# Reading a nanobody interface on a Nocardia oxidase family protein

The surface this nanobody covers is built from strands, helices and loops, with mostly hydrophobic side chains and a few charged ones. It belongs to a pyridoxamine 5'-phosphate oxidase family protein from Nocardia.

Target sequence: MPTSLPTKAVDAINSGLLAHLVTIDEDGAPYVRCVWTHAEADSLTIGSMSLDKRYIRNLQRDPRVSISYQSGVIDDHGLAEYLVAEGRAEVSESGGRVLLNRLGKAYIGPDADFLSDPAAGEGNVIRVRLTKVSGVGGWLH

Starting nanobody: QLQLVESGGGLVQAGGSMRLSCAASRNIEDYAMGWHRQAPGKQRELVAKIVMGVTSSADSVKGRFTISRDNTKNTVYLQMNSLKVEDTAVYYCAALSLFTRPQYWGQGTQVTVSS

Predicted structure:
């Protein structure tokens, strides 16, 4: 069965939630970094203007990734809502500039426009196809 | 907390060149980096920035000033060519986290362009 994000989770992520991406280093150790993400029902996408990044080198060697979010909602017991998406990543060497420019409006602000010039290049898209979604909170339903 | 220290300023004749450096106290890969300047009696203005590897500069310095970064040294540079007297200002390095949004500033370095 394909794994998908509920609509509430997609909307929350696309409002600009901080994503923690985990990839696997060449020695098998986990490597964590923040990224901007765009969510669709069955995937999460990340943009990058360069392929010369540790997390990209990692996922090209081992495509397994995990991505974690907090919604900012605290339940009646004082516990934070969170979501973990697991999947496999693939790289396309186009579309990254357009994606990042659009994401800048969610993460920086609606007037952000630092990647609108095509002369900066096409950039890259990392697409994570989801295999598991878990966590805590109403956004999982 | 991120600390930024500018260096490389000083006195230079019009038409000359100068390179400013901004040393960061830790890795700057996830920051938008910029150079700003403030001339006497004027408001601080953005001169150049580098965001996700993409550079831009203000119209007043376009073609003359170039920002660059070396993530392995946690350092940002401003190469200033064809300097004019109106480029005289205190130059500040700035960093904006792409994820947590605090903005950090250096102490500034004076650039004086003589005719």
């Amino acid at each position: 069965m394909p794994t998908s994000l509920p609509t509430k989770a997609v909307d929350a992520i696309n409002s600009g939630l901080l994503a923690h991406l985990v990839t696997i280093d060449e020695d098998g150790a986990p490597y964590v970094r923040c990224v901007w993400t765009h969510a669709e029902a069955d995937s999460l996408t990340i943009g990058s203007m360069s392929l010369d990044k540790r997390y990209i080198r990692n996922l090209q060697r081992d495509p397994r990734v995990s991505i974690s979010y907090q919604s900012g909602v605290i339940d009646d017991h004082g516990l934070a809502e969170y979501l973990v998406a697991e999947g496999r990543a693939e790289v396309s060497e186009s579309g990254g500039r357009v994606l990042l420019n659009r994401l800048g409006k969610a993460y920086i602000g609606p007037d952000a426009d630092f990647l609108s010039d095509p002369a900066a290049g096409e950039g890259n898209v990392i697409r994570v196809r989801l295999t598991k979604v878990s966590g805590v909170g109403g956004w999982l339903h | 907390q991120l600390q930024l220290v500018e260096s490389g300023g000083g006195l230079v004749q019009a038409g000359g060149s100068m390179r400013l450096s901004c040393a960061a106290s830790r890795n700057i890969e996830d920051y938008a980096m910029g150079w700003h300047r403030q001339a006497p009696g004027k408001q601080r203005e953005l001169v150049a920035k580098i965001v996700m590897g993409v550079t831009s500069s203000a119209d007043s310095v376009k073609g003359r000033f170039t920002i660059s970064r070396d993530n392995t040294k946690n350092t940002v540079y401003l190469q200033m060519n064809s300097l004019k007297v109106e480029d005289t200002a205190v130059y500040y390095c700035a960093a904006l986290s792409l994820f947590t949004r605090p903005q950090y500033w250096g102490q500034g370095t004076q650039v004086t362009v003589s005719s």

Nobody has measured binding here; every structure and outcome is a computed prediction. Residues are numbered sequentially along each chain, not by an antibody scheme. Mutations are always in the binder, and each mutant is built from and compared with the reference, the best design so far.

## L98F/F99V

Suppose L98F/F99V were present: would we expect a poorer binder? Yes, a far poorer one. In the starting CDR3, L98 lies against target W36 and makes a backbone hydrogen bond to it, while F99 covers target L18, C34, V35 and W36. The mutant cannot be placed reliably, and neither mutation can be blamed alone.

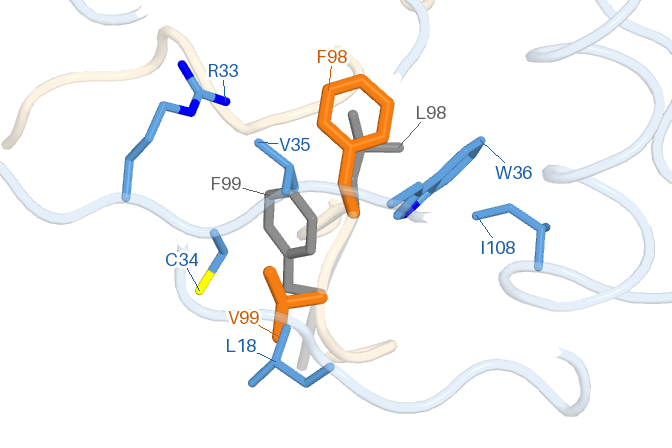
L98F/F99V laid onto the earlier pose near target L18, C34, V35 and W36, with old side chains gray, new ones orange and target residues blue. These views use one predicted model apiece and draw its polar contacts as dashes; the text counts only contacts that most of the models share.

## M52F/R101K/Q103T

What is the predicted consequence of M52F/R101K/Q103T? Enhanced binding, and this mutant becomes the reference. In CDR2, M52 touched target W36, L100 and F114; F52 meets W36, L100 and L115. In CDR3, K101 stays against target I108 but loses arginine's hydrogen bonds to the Y107 and I108 backbone. Position 103 makes no lasting contact either way. A rigid ring may fill the hydrophobic patch better than methionine, though it is not tested alone.

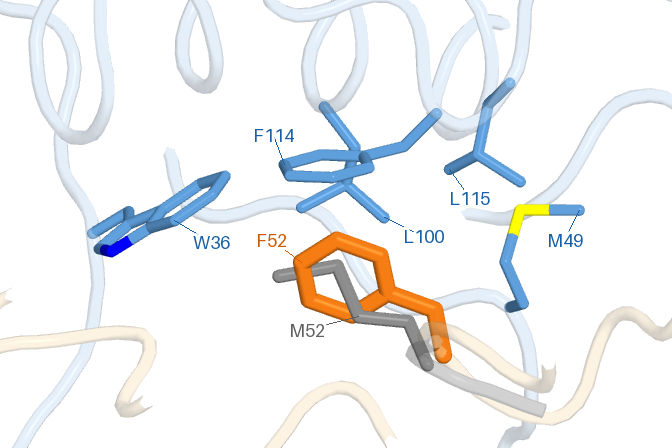
M52F among target W36, L100, F114 and L115.

## S57Y/S97D/F99L

Is S57Y/S97D/F99L predicted to bind less or more avidly? About equally, so the reference stays. L99 keeps target L18 and C34 but loses V35 and W36. Position 57 remains off the interface, and 97 still only grazes target I108. New contacts may compensate: binder F52 reaches target F114, and binder L98 reaches I108 and F114.

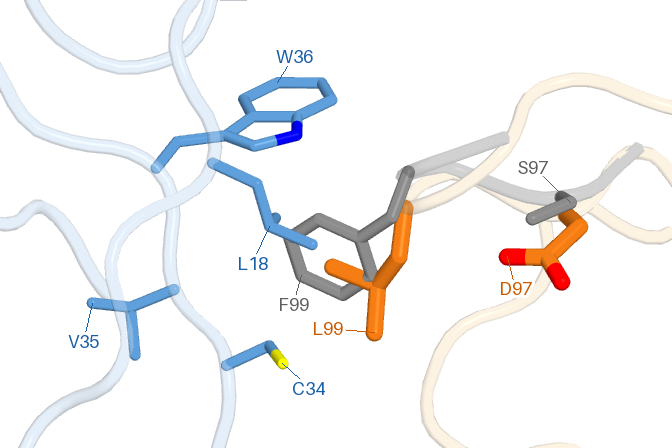
F99L and S97D with target L18, C34, V35 and W36.

## V51D/L98F

True or false: V51D/L98F is modelled to bind less tightly? True, by a wide margin. Binder V51 rested on target F114, and L98 on W36; now no dependable arrangement emerges. Burying a charge against an aromatic ring is probably costly, but L98F also appeared in an earlier large loss.

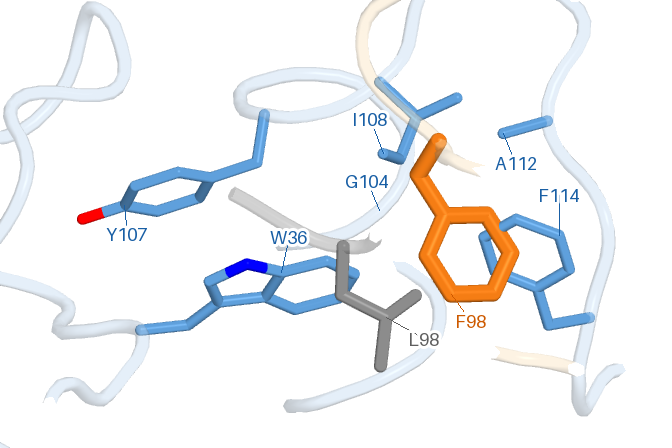
L98F laid onto the earlier pose near target W36, I108 and F114.

## D30S/V51K/F52V

Any predicted penalty from D30S/V51K/F52V? Yes, a large one. CDR1's D30 formed a salt bridge with target R33, while V51 and F52 covered hydrophobic surface. The new contacts are uncertain, but removing the acid, adding a charge beside target F114 and shrinking the ring could each hurt.

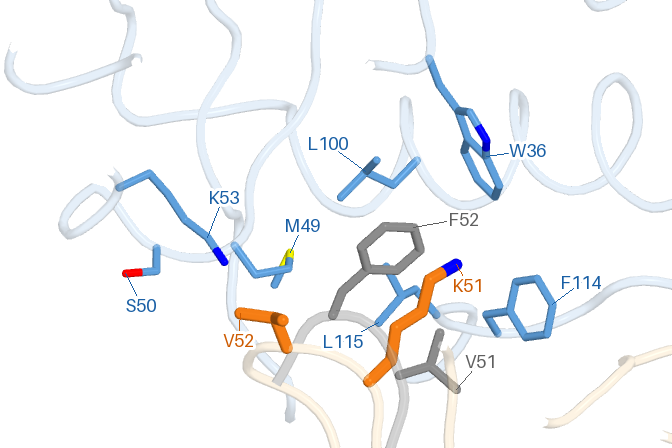
F52V and V51K laid onto the earlier pose near target W36, L100, F114 and L115.

## P102K/T103Q

What should P102K/T103Q do to complex formation? It is predicted to favour it, and this mutant becomes the reference, with the original glutamine back at 103. Neither CDR3 position holds the target steadily, before or after. Binder L98 gains contact with target F114, perhaps through a shift of the loop, but direct contacts do not explain the gain.

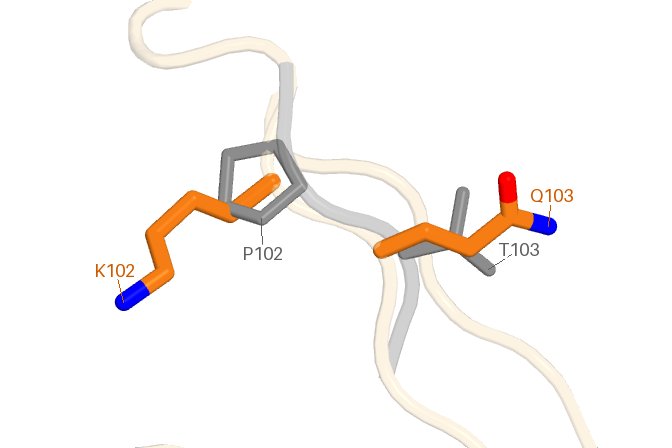
P102K/T103Q, with no target residue close enough to draw.

## E29W/V51L/F52W

With E29W/V51L/F52W in place, would predicted binding be poorer? Yes, much poorer. In the reference, E29 pairs with target R33 and K53, V51 touches F114, and F52 lies among W36, L100, F114 and L115. The mutant finds no convincing placement, possibly because it gives up an acid and crowds the hydrophobic patch.

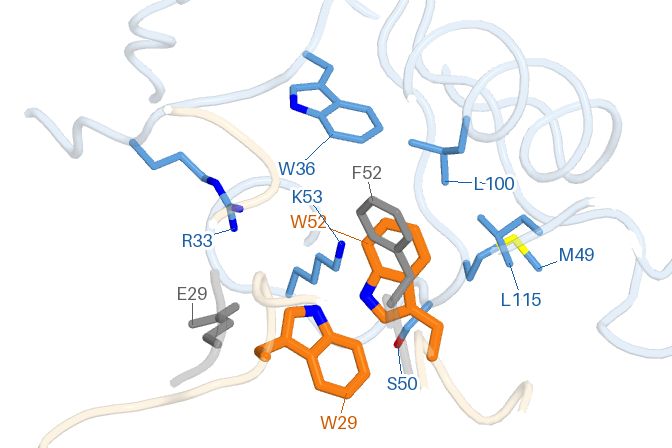
F52W and E29W with target R33, W36, K53 and L100.

## F52Y/V54I/L98F

How would you sum up F52Y/V54I/L98F? Greatly reduced binding is predicted. Binder V54 sat against target M49, L115 and A120, while F52 and L98 shared W36 and F114. All three side chains grow, and tyrosine adds a polar hydroxyl. Crowding is plausible, although the mutant's position is too uncertain to show it.

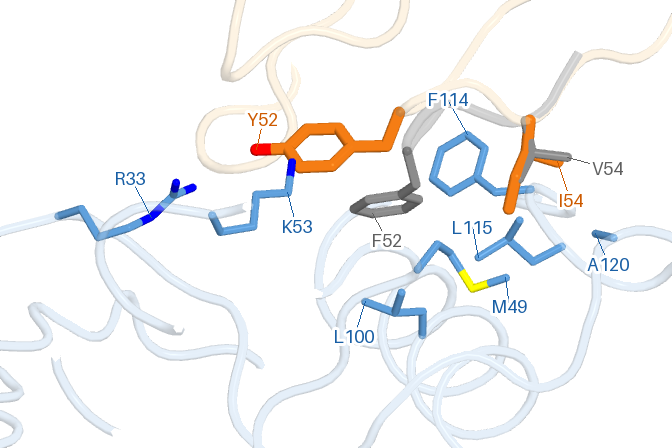
F52Y and V54I laid onto the earlier pose near target M49, F114, L115 and A120.

## D30T/F99I

Would you expect D30T/F99I to bind less or more avidly? Far less, in the prediction. T30 only brushes target R33, where aspartate made a salt bridge, and I99 loses target V35 and W36. Binder L96 leaves target I108, though K101 gains a hydrogen bond to the Y107 backbone. Since F99L shed the same contacts in a mutant that held level, the lost salt bridge is a likely contributor.

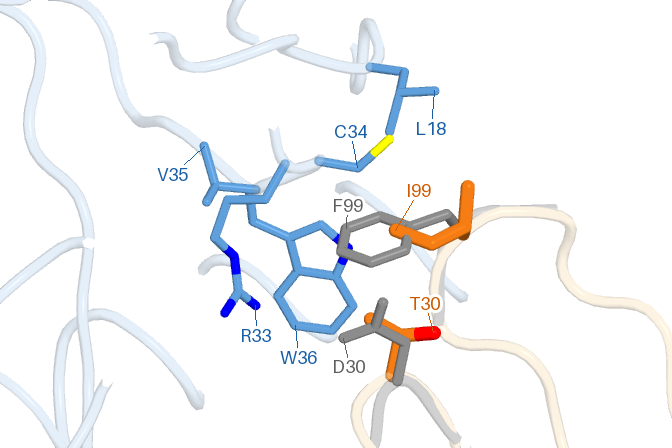
D30T/F99I with target L18, R33, C34, V35 and W36.

## V51M/F52I/L98I

True or false: V51M/F52I/L98I loosens predicted binding? True, severely. All three original residues touched target F114, and F52 and L98 also met W36. The replacements are hydrophobic too, yet yield no trustworthy complex, which suggests that shape matters as well as greasiness.

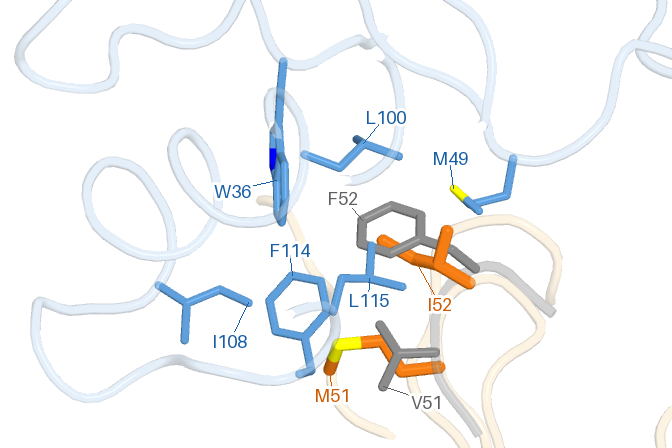
F52I and V51M with target W36, L100, F114 and L115.

## F52L/F99L

Does F52L/F99L carry a computed penalty? Yes, a heavy one. L52 keeps target L100 and L115 but loses W36 and F114, and L99 loses V35 and W36. Elsewhere, binder E29 parts from target K53, binder K49 from the target D113 backbone, and binder L96 from I108. F99L was tolerated in other company, so the trouble may be F52L, or withdrawing both rings from W36.

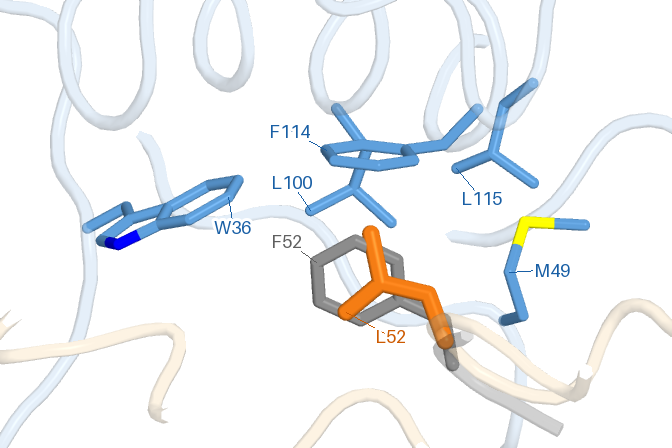
F52L among target W36, L100, F114 and L115.

## V54M/L96V/K101Y

Suppose we make V54M/L96V/K101Y: is a poorer binder predicted? Yes, far poorer. Binder L96 and K101 both leaned on target I108, and V54 on M49, L115 and A120. Without a reliable structure for the mutant, contacts cannot tell us which change matters.

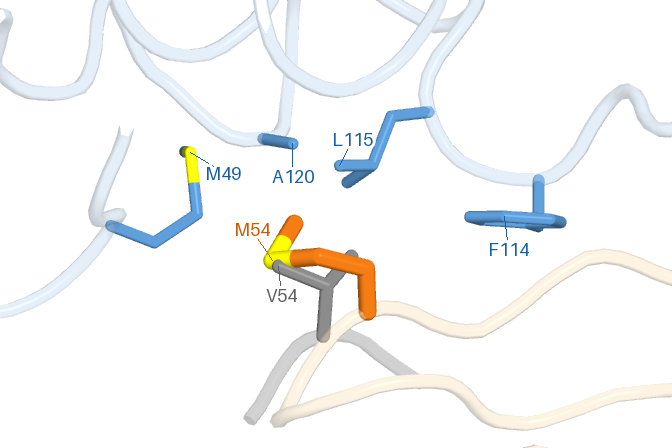
V54M with target M49, F114, L115 and A120.

## E29D/T100S/Q103E

What does E29D/T100S/Q103E mean for binding? It is predicted to be essentially unaltered, and the reference stays. The shorter D29 loses the salt bridges to target R33 and K53, binder positions 100 and 103 still make no steady contact, and F52 picks up target M49. The E29 bridges appear dispensable in this setting.

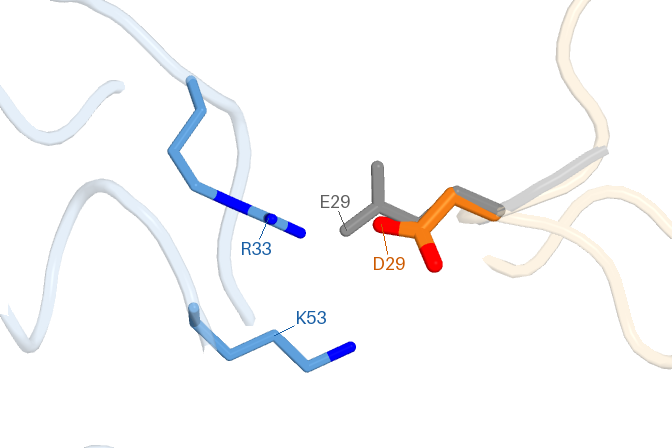
E29D with target R33 and K53.

## E29D/V51I

Less avid or more, for E29D/V51I? Less avid, as modelled. D29 again lets go of the target. I51 still touches target F114, but binder L98 loses that ring and binder K49 loses its hydrogen bond to the target D113 backbone. Because E29D was just tolerated, suspicion falls on isoleucine's extra bulk.

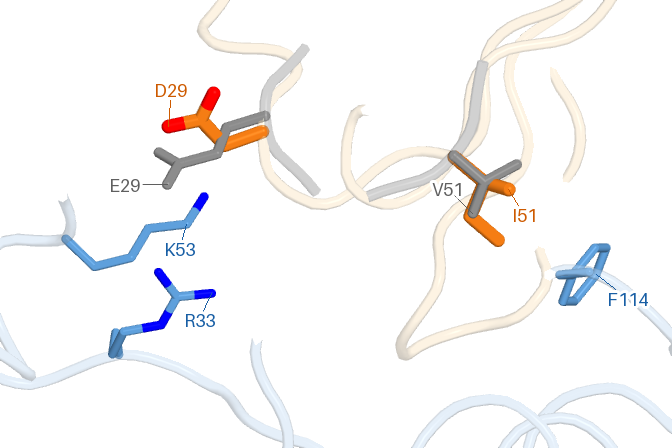
E29D/V51I with target R33, K53 and F114.

## E29S/D30G

True or false: E29S/D30G is expected to bind less tightly? True, far less. Both CDR1 positions disengage, giving up their salt bridges to target R33 and K53. Given the tolerance for losing E29's contacts, D30 looks the more important, though overall charge or glycine's flexibility may also count.

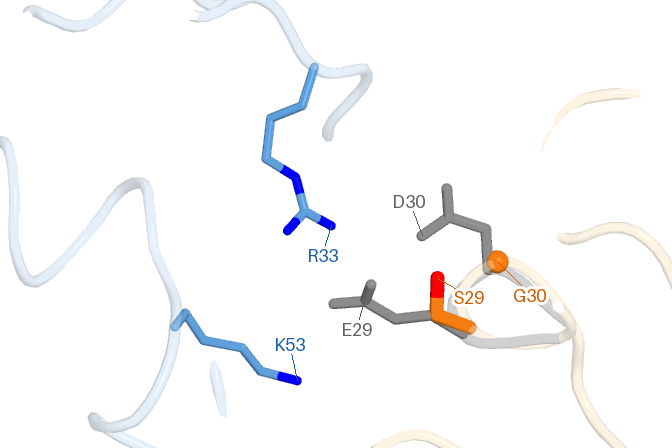
E29S/D30G with target R33 and K53.

## D30S/V54L/F99L

Is there a price for D30S/V54L/F99L? Yes, a steep one is predicted. The mutations remove an acid that paired with target R33, enlarge the side chain beside target A120 and take a ring away from target W36. No clear binding mode results, but the loss fits the other mutants lacking D30.

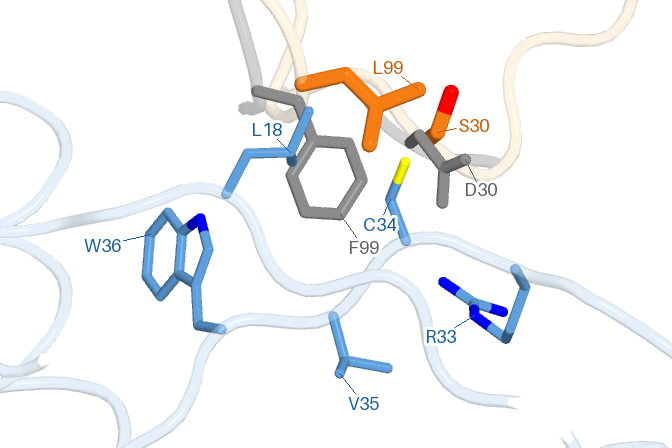
F99L and D30S laid onto the earlier pose near target L18, R33 and W36.

## V51Y/L98G/K101R

How should V51Y/L98G/K101R affect complex formation? It is predicted to be strongly disfavoured, with no settled placement. Arginine at 101 engaged target Y107 and I108 in the starting design, so likelier causes are the bulky tyrosine beside target F114 and the loss of leucine's side chain from W36 and F114.

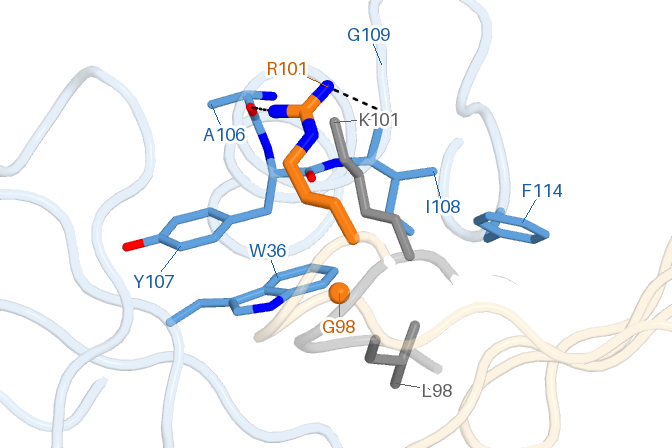
L98G and K101R with target W36, Y107, I108 and F114.

## What this target asks of a binder

The best design is the P102K/T103Q mutant, which differs from the start by M52F/R101K/P102K. It ranks far above the start, and its predicted interface is moderately confident.

Final nanobody: QLQLVESGGGLVQAGGSMRLSCAASRNIEDYAMGWHRQAPGKQRELVAKIVFGVTSSADSVKGRFTISRDNTKNTVYLQMNSLKVEDTAVYYCAALSLFTKKQYWGQGTQVTVSS

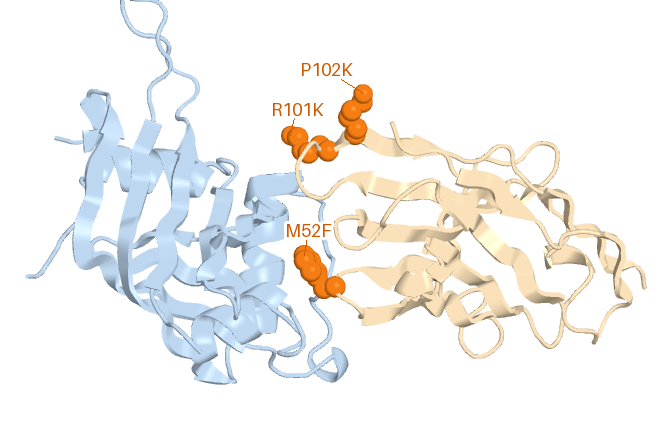
The whole final complex, target pale blue and binder pale orange, with side chains that differ from the start as orange spheres.

The predictions favour a closely fitted hydrophobic core around target W36 and F114: phenylalanine at binder positions 52 and 99, leucine at 98, and small valines at 51 and 54. Leucine at 99 is tolerated in only one combination. Around that core, they favour aspartate at 30 facing target R33, while the salt bridges from 29 seem more negotiable. Binder L96 and K101 cover target I108, and binder K49 bonds to the target D113 backbone. K102 with Q103 is favoured despite making no steady contact.

Avoid charge or extra bulk at 51, resizing the core side chains, and removing the acid at 30. Since every mutant combines several mutations, these preferences are inferences from the series as a whole.